# Designing a minibinder for a Mytilus globin

The surface this binder covers is a mostly helical face of a globin domain-containing protein from Mytilus, where positively charged side chains mingle with hydrophobic ones. Every structure and binding effect here is a computed estimate, presumably sensible but never measured.

Target sequence: MLISSEKQKAVMTENGTHNGVSNGTTSEPSALSEQELEAINETWTLIWNDKKNNGIELFIKLFTHFPESQNFFKDFKGLPIEEVREHKKLRAHALSVMYALKSFIDNLDDEETLDALVRKNAQNHAERGVGEREVKMLLPAFLELLNEQLQEKTTDLHKSAWTKLFGVIALVAREEQNHLK

Starting binder, 72 residues: NEEQEEEKDIIRIILRVLRDLYDYFLDKADENDSEEVVEILQFLDNLIFIFENLLSALTGDDDDDDAFFSFQ

Predicted starting complex, target first:
């Protein structure tokens, strides 16, 4: 259960005509299904096995998809992408993001712990001006990385599962960014 | 005034030490990418961020937001 029931209720009730008639589910993002949890754990194992290199490529894909995102990093601003790829500080950022994701994935079955971990991460990033927008930029970079790791065999289930997880992260990031006002 | 210049100089010395420590552990991360080394790097990066902002406030420089883009 990645989003509190109270927030789901507040968002979902206004259009009864589309409320899950054919499959019995709500129109709002739900907790991960057992199949989606399995998809995350299966694919995460592949990514984590080479966490430093996959973390580096995640950032390279982020900077390639969204060049403006490279400017968030003083040490990388204005550098050619191939110099960024070999930069020691990129390796530090790569490991940091991989351990953050590991902490989330290790706690998918503990809603309270997961919320605390995501929220602490979001608070730290909000202090630096990083929030929902940047999490949303990271998702397509991550899905591309995932597809490469699966040798172009990523399924809709894989995409749905990771999109839901990043959606929770993005929602919490927005909340914590708004709290700093 | 002279006291404010001494404060800035002290902060610059602290930043030099913190950056040297950061570089040391950054090199260590090539050999040992354990969570503990990464946590040390994050701690040092946060301290550097704090002291850079303090120095910027004392000098009037707006030394931009160096966003730490991670899920920590």

The binder begins with two helices and a connecting loop against this face, while its aromatic tail reaches a hydrophobic patch. Each round mutates the running best binder and is compared with it.

## The helices and the tail

What happens with p.Tyr22Trp/p.Glu35Asp/p.Asp45His/p.Ala67Phe? The modelled interface deteriorates sharply. Originally, these positions meet the target's Lys89, Tyr99, Arg128 and Phe72, respectively. The variant has no reliable placement, so its contacts are unknown. Losing the salt bridge from binder Asp45 to target Arg128 is one plausible cost.

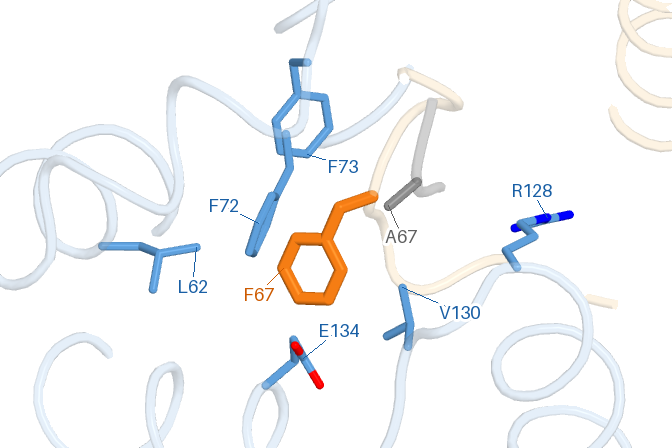
The p.Ala67Phe site near target Phe72, Phe73 and Arg128, with the old side chain gray, the new one orange and target residues blue. Only one of the repeated predictions is pictured each time, with dashes for its possible hydrogen bonds; the text counts only contacts that most of the models share.

How does p.Leu26Lys/p.Phe68Met fare? Again the modelled interface deteriorates greatly. Leu26, in the binder's first helix, lies against target Lys88, Lys89 and Ala92, and the tail's Phe68 against target Arg128. The variant cannot be placed with confidence, but adding a lysine beside two others may be unfavorable.

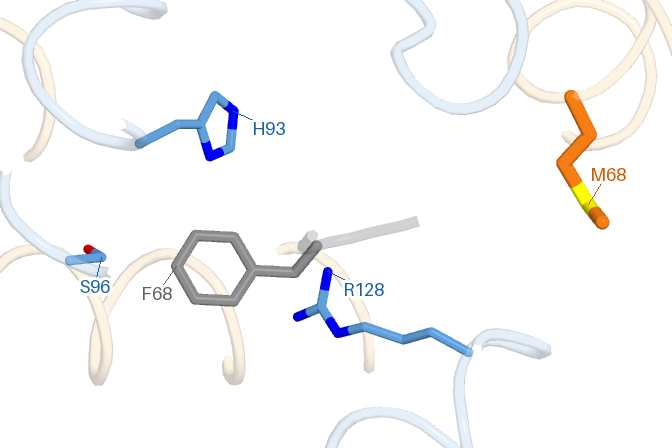
The p.Phe68Met variant laid onto the earlier design's position, with target His93, Ser96 and Arg128.

What does p.Asp33Ile/p.Ser70His do? It makes the modelled interface deteriorate. Asp33, in the binder's connecting loop, pairs with target Lys51, touches Leu95 and hydrogen-bonds through its backbone to Tyr99. The backbone of binder Ser70 bonds to target His125. Isoleucine cannot form a salt bridge, though the variant's position is too uncertain to show what else changes.

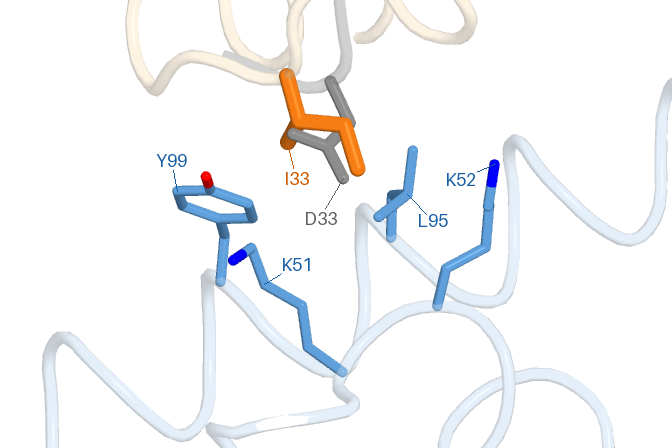
The p.Asp33Ile site with target Lys51, Lys52, Leu95 and Tyr99.

And p.Phe49Gly/p.Ala67Lys? The modelled interface deteriorates. Phe49, in the binder's second helix, rests on target Arg128, and Ala67 on target Phe72. No dependable arrangement emerges for the variant. Glycine removes the ring and tends to loosen helices, which could contribute.

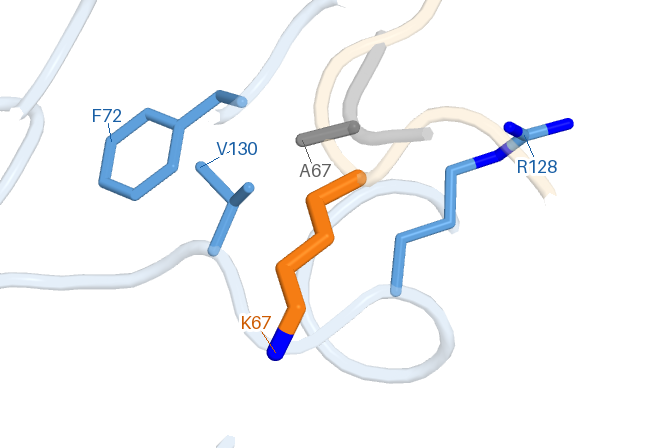
The p.Ala67Lys site with target Phe72, Arg128 and Val130.

## Around target Arg128 and Phe72

What follows from p.Phe49Met/p.Asp64Leu? This round also sees the modelled interface deteriorate. Met49 keeps the contact with target Arg128 and adds Glu127, while Leu64 gives up a faint touch on target Lys74. The binder shifts, and its tail loses hydrogen bonds to target His125 and Asn121 and contact with Val97, perhaps outweighing the local gain.

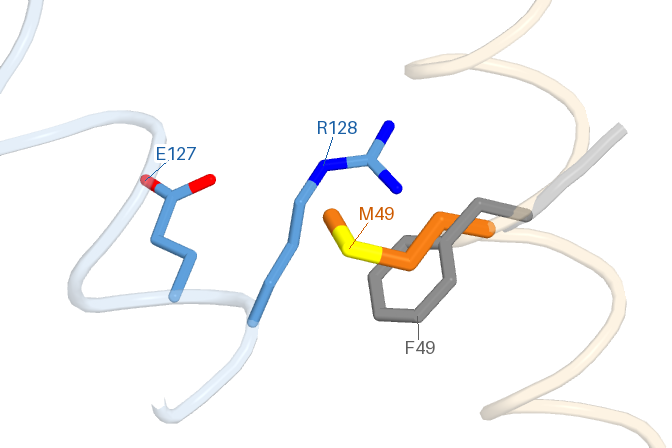
The p.Phe49Met site with target Glu127 and Arg128.

How about p.Asp64Tyr/p.Asp66Gly? The modelled interface is essentially unchanged. Both tail aspartates only graze target Lys74. Tyr64 does likewise, and Gly66 brushes target Phe72 and Arg128, so these positions seem to contribute little. The starting design remains the running best.

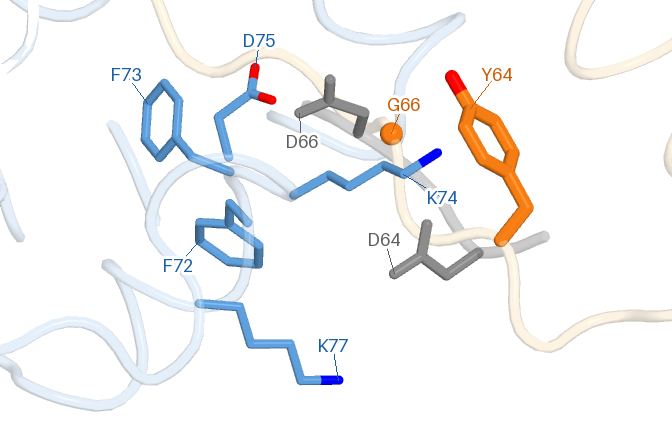
The p.Asp64Tyr/p.Asp66Gly sites with target Phe72, Phe73 and Lys74.

Where does p.Asp33Asn/p.Ser70Leu lead? The modelled interface deteriorates. Asn33 still meets target Leu95 and Tyr99, but being neutral it loses the Lys51 salt bridge. Leu70 trades a backbone bond to target His125 for contact with Val130 and Glu134. Although binder Asp45 gains a backbone bond to target Arg128, the lost interactions may matter more.

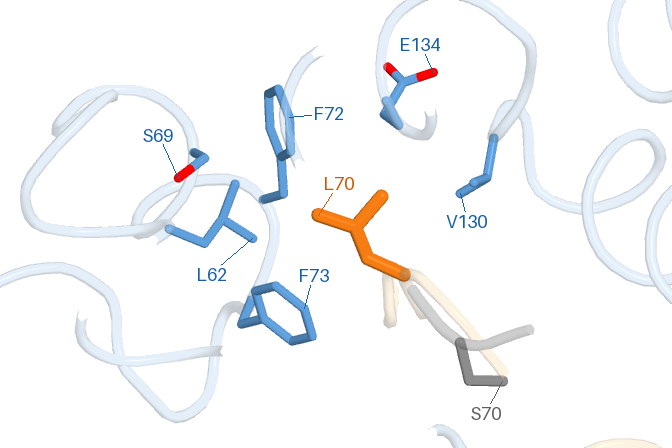
The p.Ser70Leu site near target Phe72, Val130 and Glu134, with the old binder laid onto the new position.

What comes of p.Tyr22Trp/p.Leu41Glu/p.Ala67Leu/p.Phe69Leu? Together they make the modelled interface deteriorate. Trp22 retains target Lys89, Glu41 engages Ala92 more fully, and Leu67 only skims Phe72 and Arg128. Binder Phe69 nestles among target residues including Phe59, Leu62, Phe73 and Leu138, whereas Leu69 holds no lasting contact. That loss, with a broken tail bond to target Asn121, may outweigh new salt bridges to target Lys88 and Lys52.

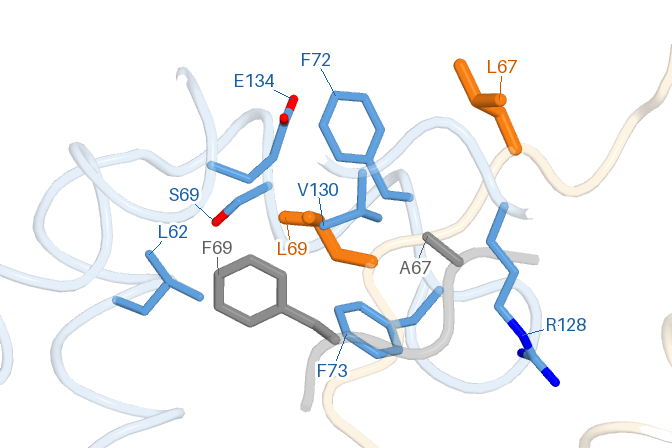
The p.Ala67Leu/p.Phe69Leu sites with target Leu62, Phe72, Phe73 and Val130.

## The target face from Lys88 to Tyr99

What is the effect of p.Asp33Glu/p.Glu35Val? The modelled interface deteriorates. The longer Glu33 pairs with target Lys52 as well as Lys51. Val35, at the start of the second helix, still touches target Tyr99 but loses its backbone bond there. The binder moves and its tail lets go of target Leu62, Phe73 and His125, so an extra salt bridge does not guarantee a better design.

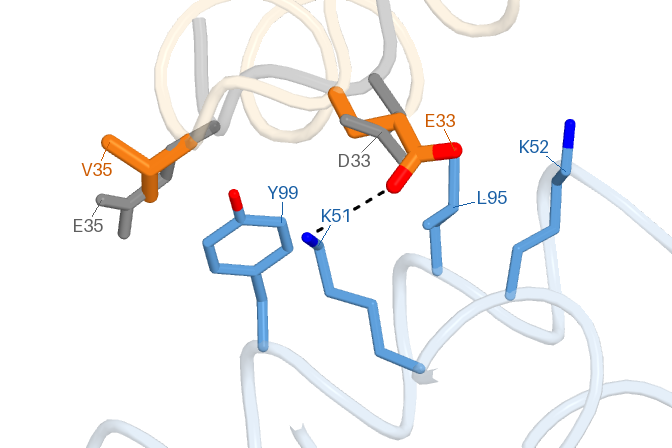
The p.Asp33Glu/p.Glu35Val sites with target Lys51, Lys52, Leu95 and Tyr99.

How does the binder respond to p.Leu26Tyr/p.Phe49Tyr? Its modelled interface deteriorates severely. The original residues lie against target Lys88, Lys89 and Ala92 and against Arg128, respectively, but the variant finds no trustworthy position. Tyrosine may be too bulky at position 26, though the added hydroxyl at 49 could also matter.

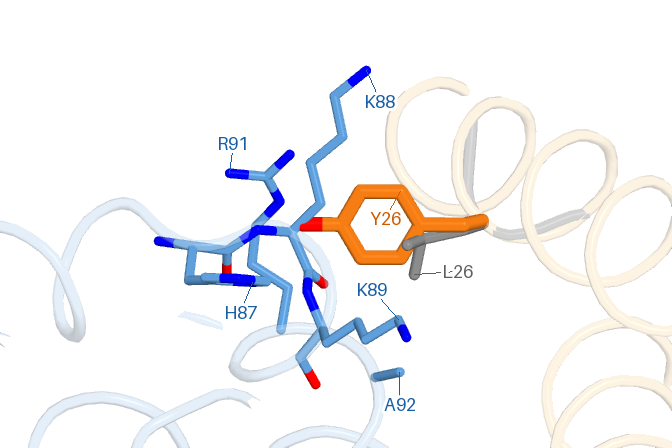
The p.Leu26Tyr variant laid onto the earlier design's position, with target Lys88, Lys89 and Ala92.

What about p.Ala29Leu/p.Gln42Arg? The modelled interface improves, and this becomes the running best. Ala29, in the first helix, hardly reaches target Lys52, whereas Leu29 settles against Arg91, Ala92 and Leu95. Arg42 only brushes target Ser96, where glutamine made a hydrogen bond. As the binder shifts, its Asp30 gains a salt bridge to target Lys88, its Asp33 loses the one to Lys51, and its Phe69 leaves Leu62 and Phe73. New hydrophobic packing is a likely explanation, but neither mutation is tested alone.

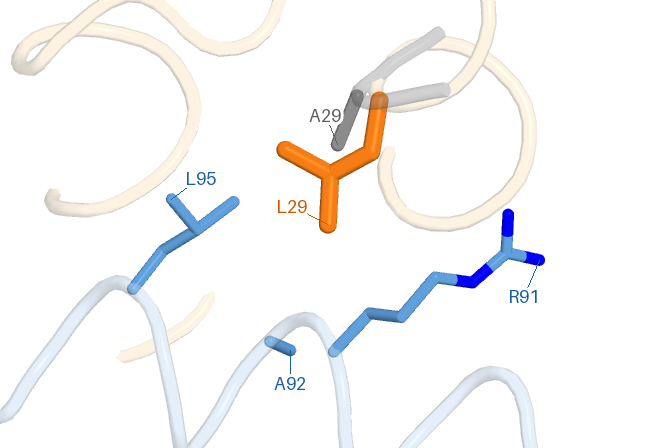
The p.Ala29Leu site with target Arg91, Ala92 and Leu95.

What does p.Leu26Tyr/p.Phe49Leu/p.Phe69Arg/p.Phe71Tyr bring? The modelled interface deteriorates heavily. Tyr26 bonds to the backbone of target Lys88 and touches Ala92 in place of Lys89, while Leu49 keeps Arg128. In the tail, Arg69 abandons target Phe72 and Arg128, and Tyr71 leaves Phe59, Phe73 and Val130 for Arg128. The shifted binder also swaps a salt bridge at target Lys88 for one at Lys51. Bulk at 26 and lost tail packing are both possible causes.

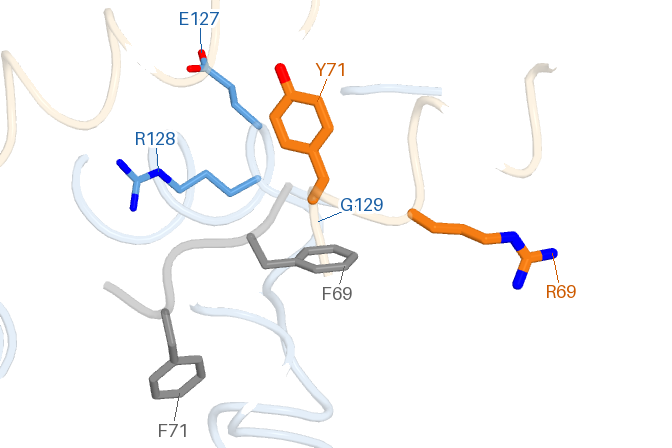
The p.Phe69Arg/p.Phe71Tyr sites near target Glu127, Arg128 and Gly129, with the old binder laid onto the new position.

And p.Asp27Leu/p.Phe49Met? Here the modelled interface deteriorates. Leu27, in the first helix, forfeits aspartate's salt bridge to target Lys88 and finds no replacement. Met49 stays against target Arg128, and the binder moves, regaining its bridge to target Lys51. Losing the acid or the ring could account for the result.

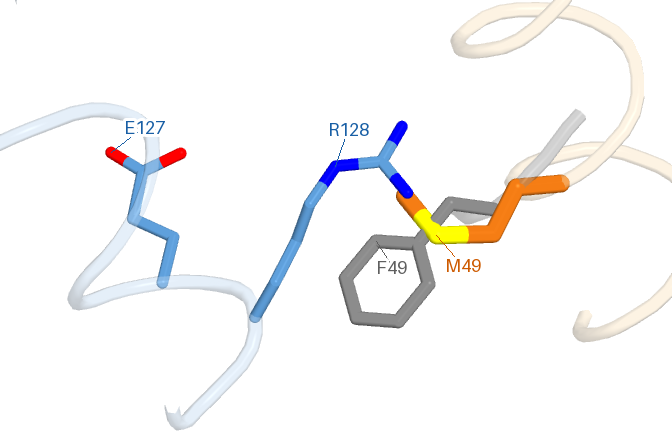
The p.Phe49Met site beside target Glu127 and Arg128.

## The charged rim and target Tyr99

How does p.Glu35Leu/p.Phe68Lys turn out? The modelled interface holds about level, and the mutations are not kept. Like glutamate, Leu35 lies against target Tyr99 and bonds to it through the backbone, suggesting that charge is dispensable here. Lys68 exchanges contact with target Lys74 for a light touch on Arg128, and binder Asp33 pairs with target Lys51 again.

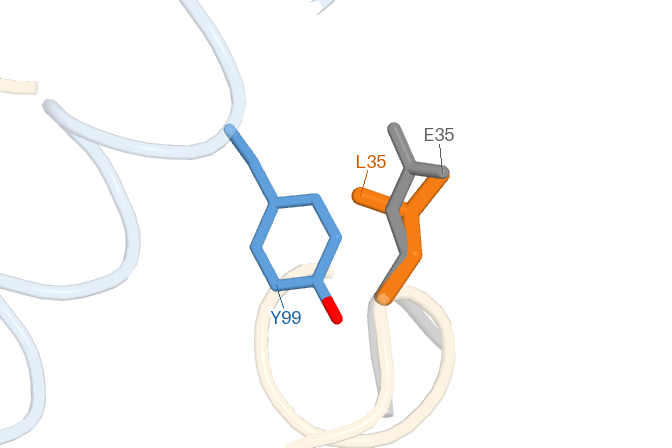
The p.Glu35Leu site with target Tyr99.

What changes with p.Leu26Val/p.Ala67Trp? The modelled interface improves, giving a new running best. Val26 keeps leucine's contacts with target Lys88 and Lys89, and neither residue at 67 holds the target steadily. The binder shifts: its Asp23 pairs with target Lys89 and its Arg42 bonds to the backbone of target Ser96, while its Asp30 releases Lys88. The smaller valine may let the helix seat better, though tryptophan's share is unknown.

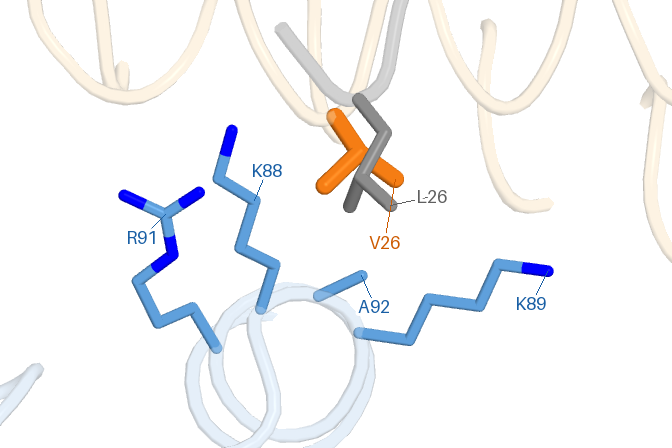
The p.Leu26Val site with target Lys88, Lys89, Arg91 and Ala92.

What results from p.Asp30Glu/p.Asn53Ser? The modelled interface deteriorates. Glu30, in the first helix, preserves the salt bridge to target Arg91 and also touches Lys88, but binder Leu29 loses contact with Arg91. Position 53 has no stable contact before or after. The longer acid may disturb its neighbor's packing.

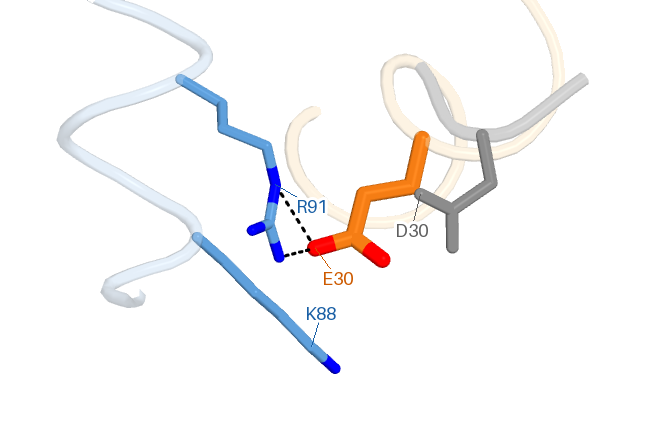
The p.Asp30Glu site with target Lys88 and Arg91.

How does p.Glu35Leu/p.Asn46Asp compare? There is little change in the modelled interface, so the running best stays. Leu35 again preserves the interactions with target Tyr99. In the second helix, Asp46 turns a hydrogen bond with target Arg128 into a salt bridge, and the binder shifts without evident benefit.

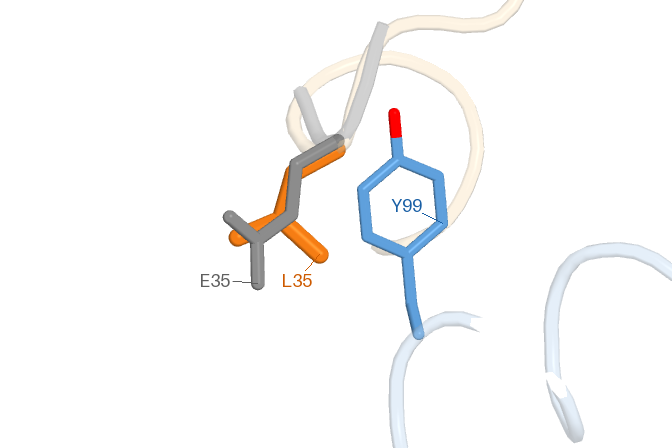
The p.Glu35Leu site beside target Tyr99.

What happens with p.Asn32Asp/p.Glu35Leu/p.Ile50His/p.Ser70Leu? The modelled interface improves, and these mutations are kept. Leu35 maintains the interactions with target Tyr99, and His50 just reaches target Glu127, where isoleucine had no steady contact. Loop position 32 and tail position 70 have no persistent partner before or after. These contacts do not explain the gain.

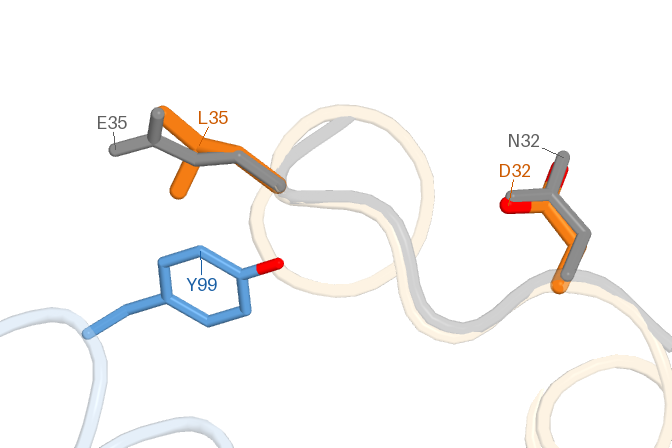
The p.Asn32Asp/p.Glu35Leu sites with target Tyr99.

## What this surface asks of a binder

The best design carries p.Leu26Val/p.Ala29Leu/p.Asn32Asp/p.Glu35Leu/p.Gln42Arg/p.Ile50His/p.Ala67Trp/p.Ser70Leu. Its modelled interface is confidently predicted and greatly improved over the start.

Final sequence: NEEQEEEKDIIRIILRVLRDLYDYFVDKLDEDDSLEVVEILRFLDNLIFHFENLLSALTGDDDDDDWFFLFQ

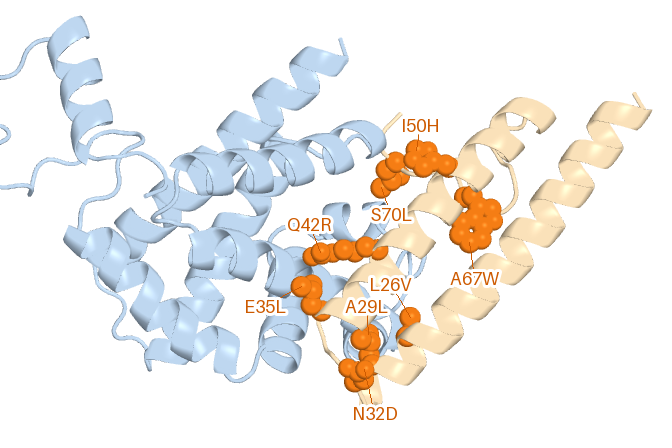
The whole final complex, with the target pale blue, the binder pale orange and side chains that differ from the start as orange spheres.

The predictions favor a hydrophobic center. Binder Leu29 covers target Arg91, Ala92 and Leu95, while binder Val38 and Leu35 meet target Tyr99. A compact Val26 lies against target Lys88 and Lys89, with binder Tyr22 also on Lys89, and binder Phe49 rests on target Glu127 and Arg128.

Around this center, the predictions favor aspartates: binder positions 23, 27, 30, 33 and 45 pair with target Lys89, Lys88, Arg91, Lys51 and Arg128, respectively. Binder Arg42 supplies hydrogen bonds to target Ser96. The tail's contacts vary, and it ends up with only Trp67 steadily engaged, against target Lys74.

The predictions argue against lysine or tyrosine at binder position 26, against replacing Phe49, and against neutralizing or lengthening the aspartates at 27, 30, 33 and 45 in the ways tried. Each of those mutations comes with others, so these are trends rather than isolated effects.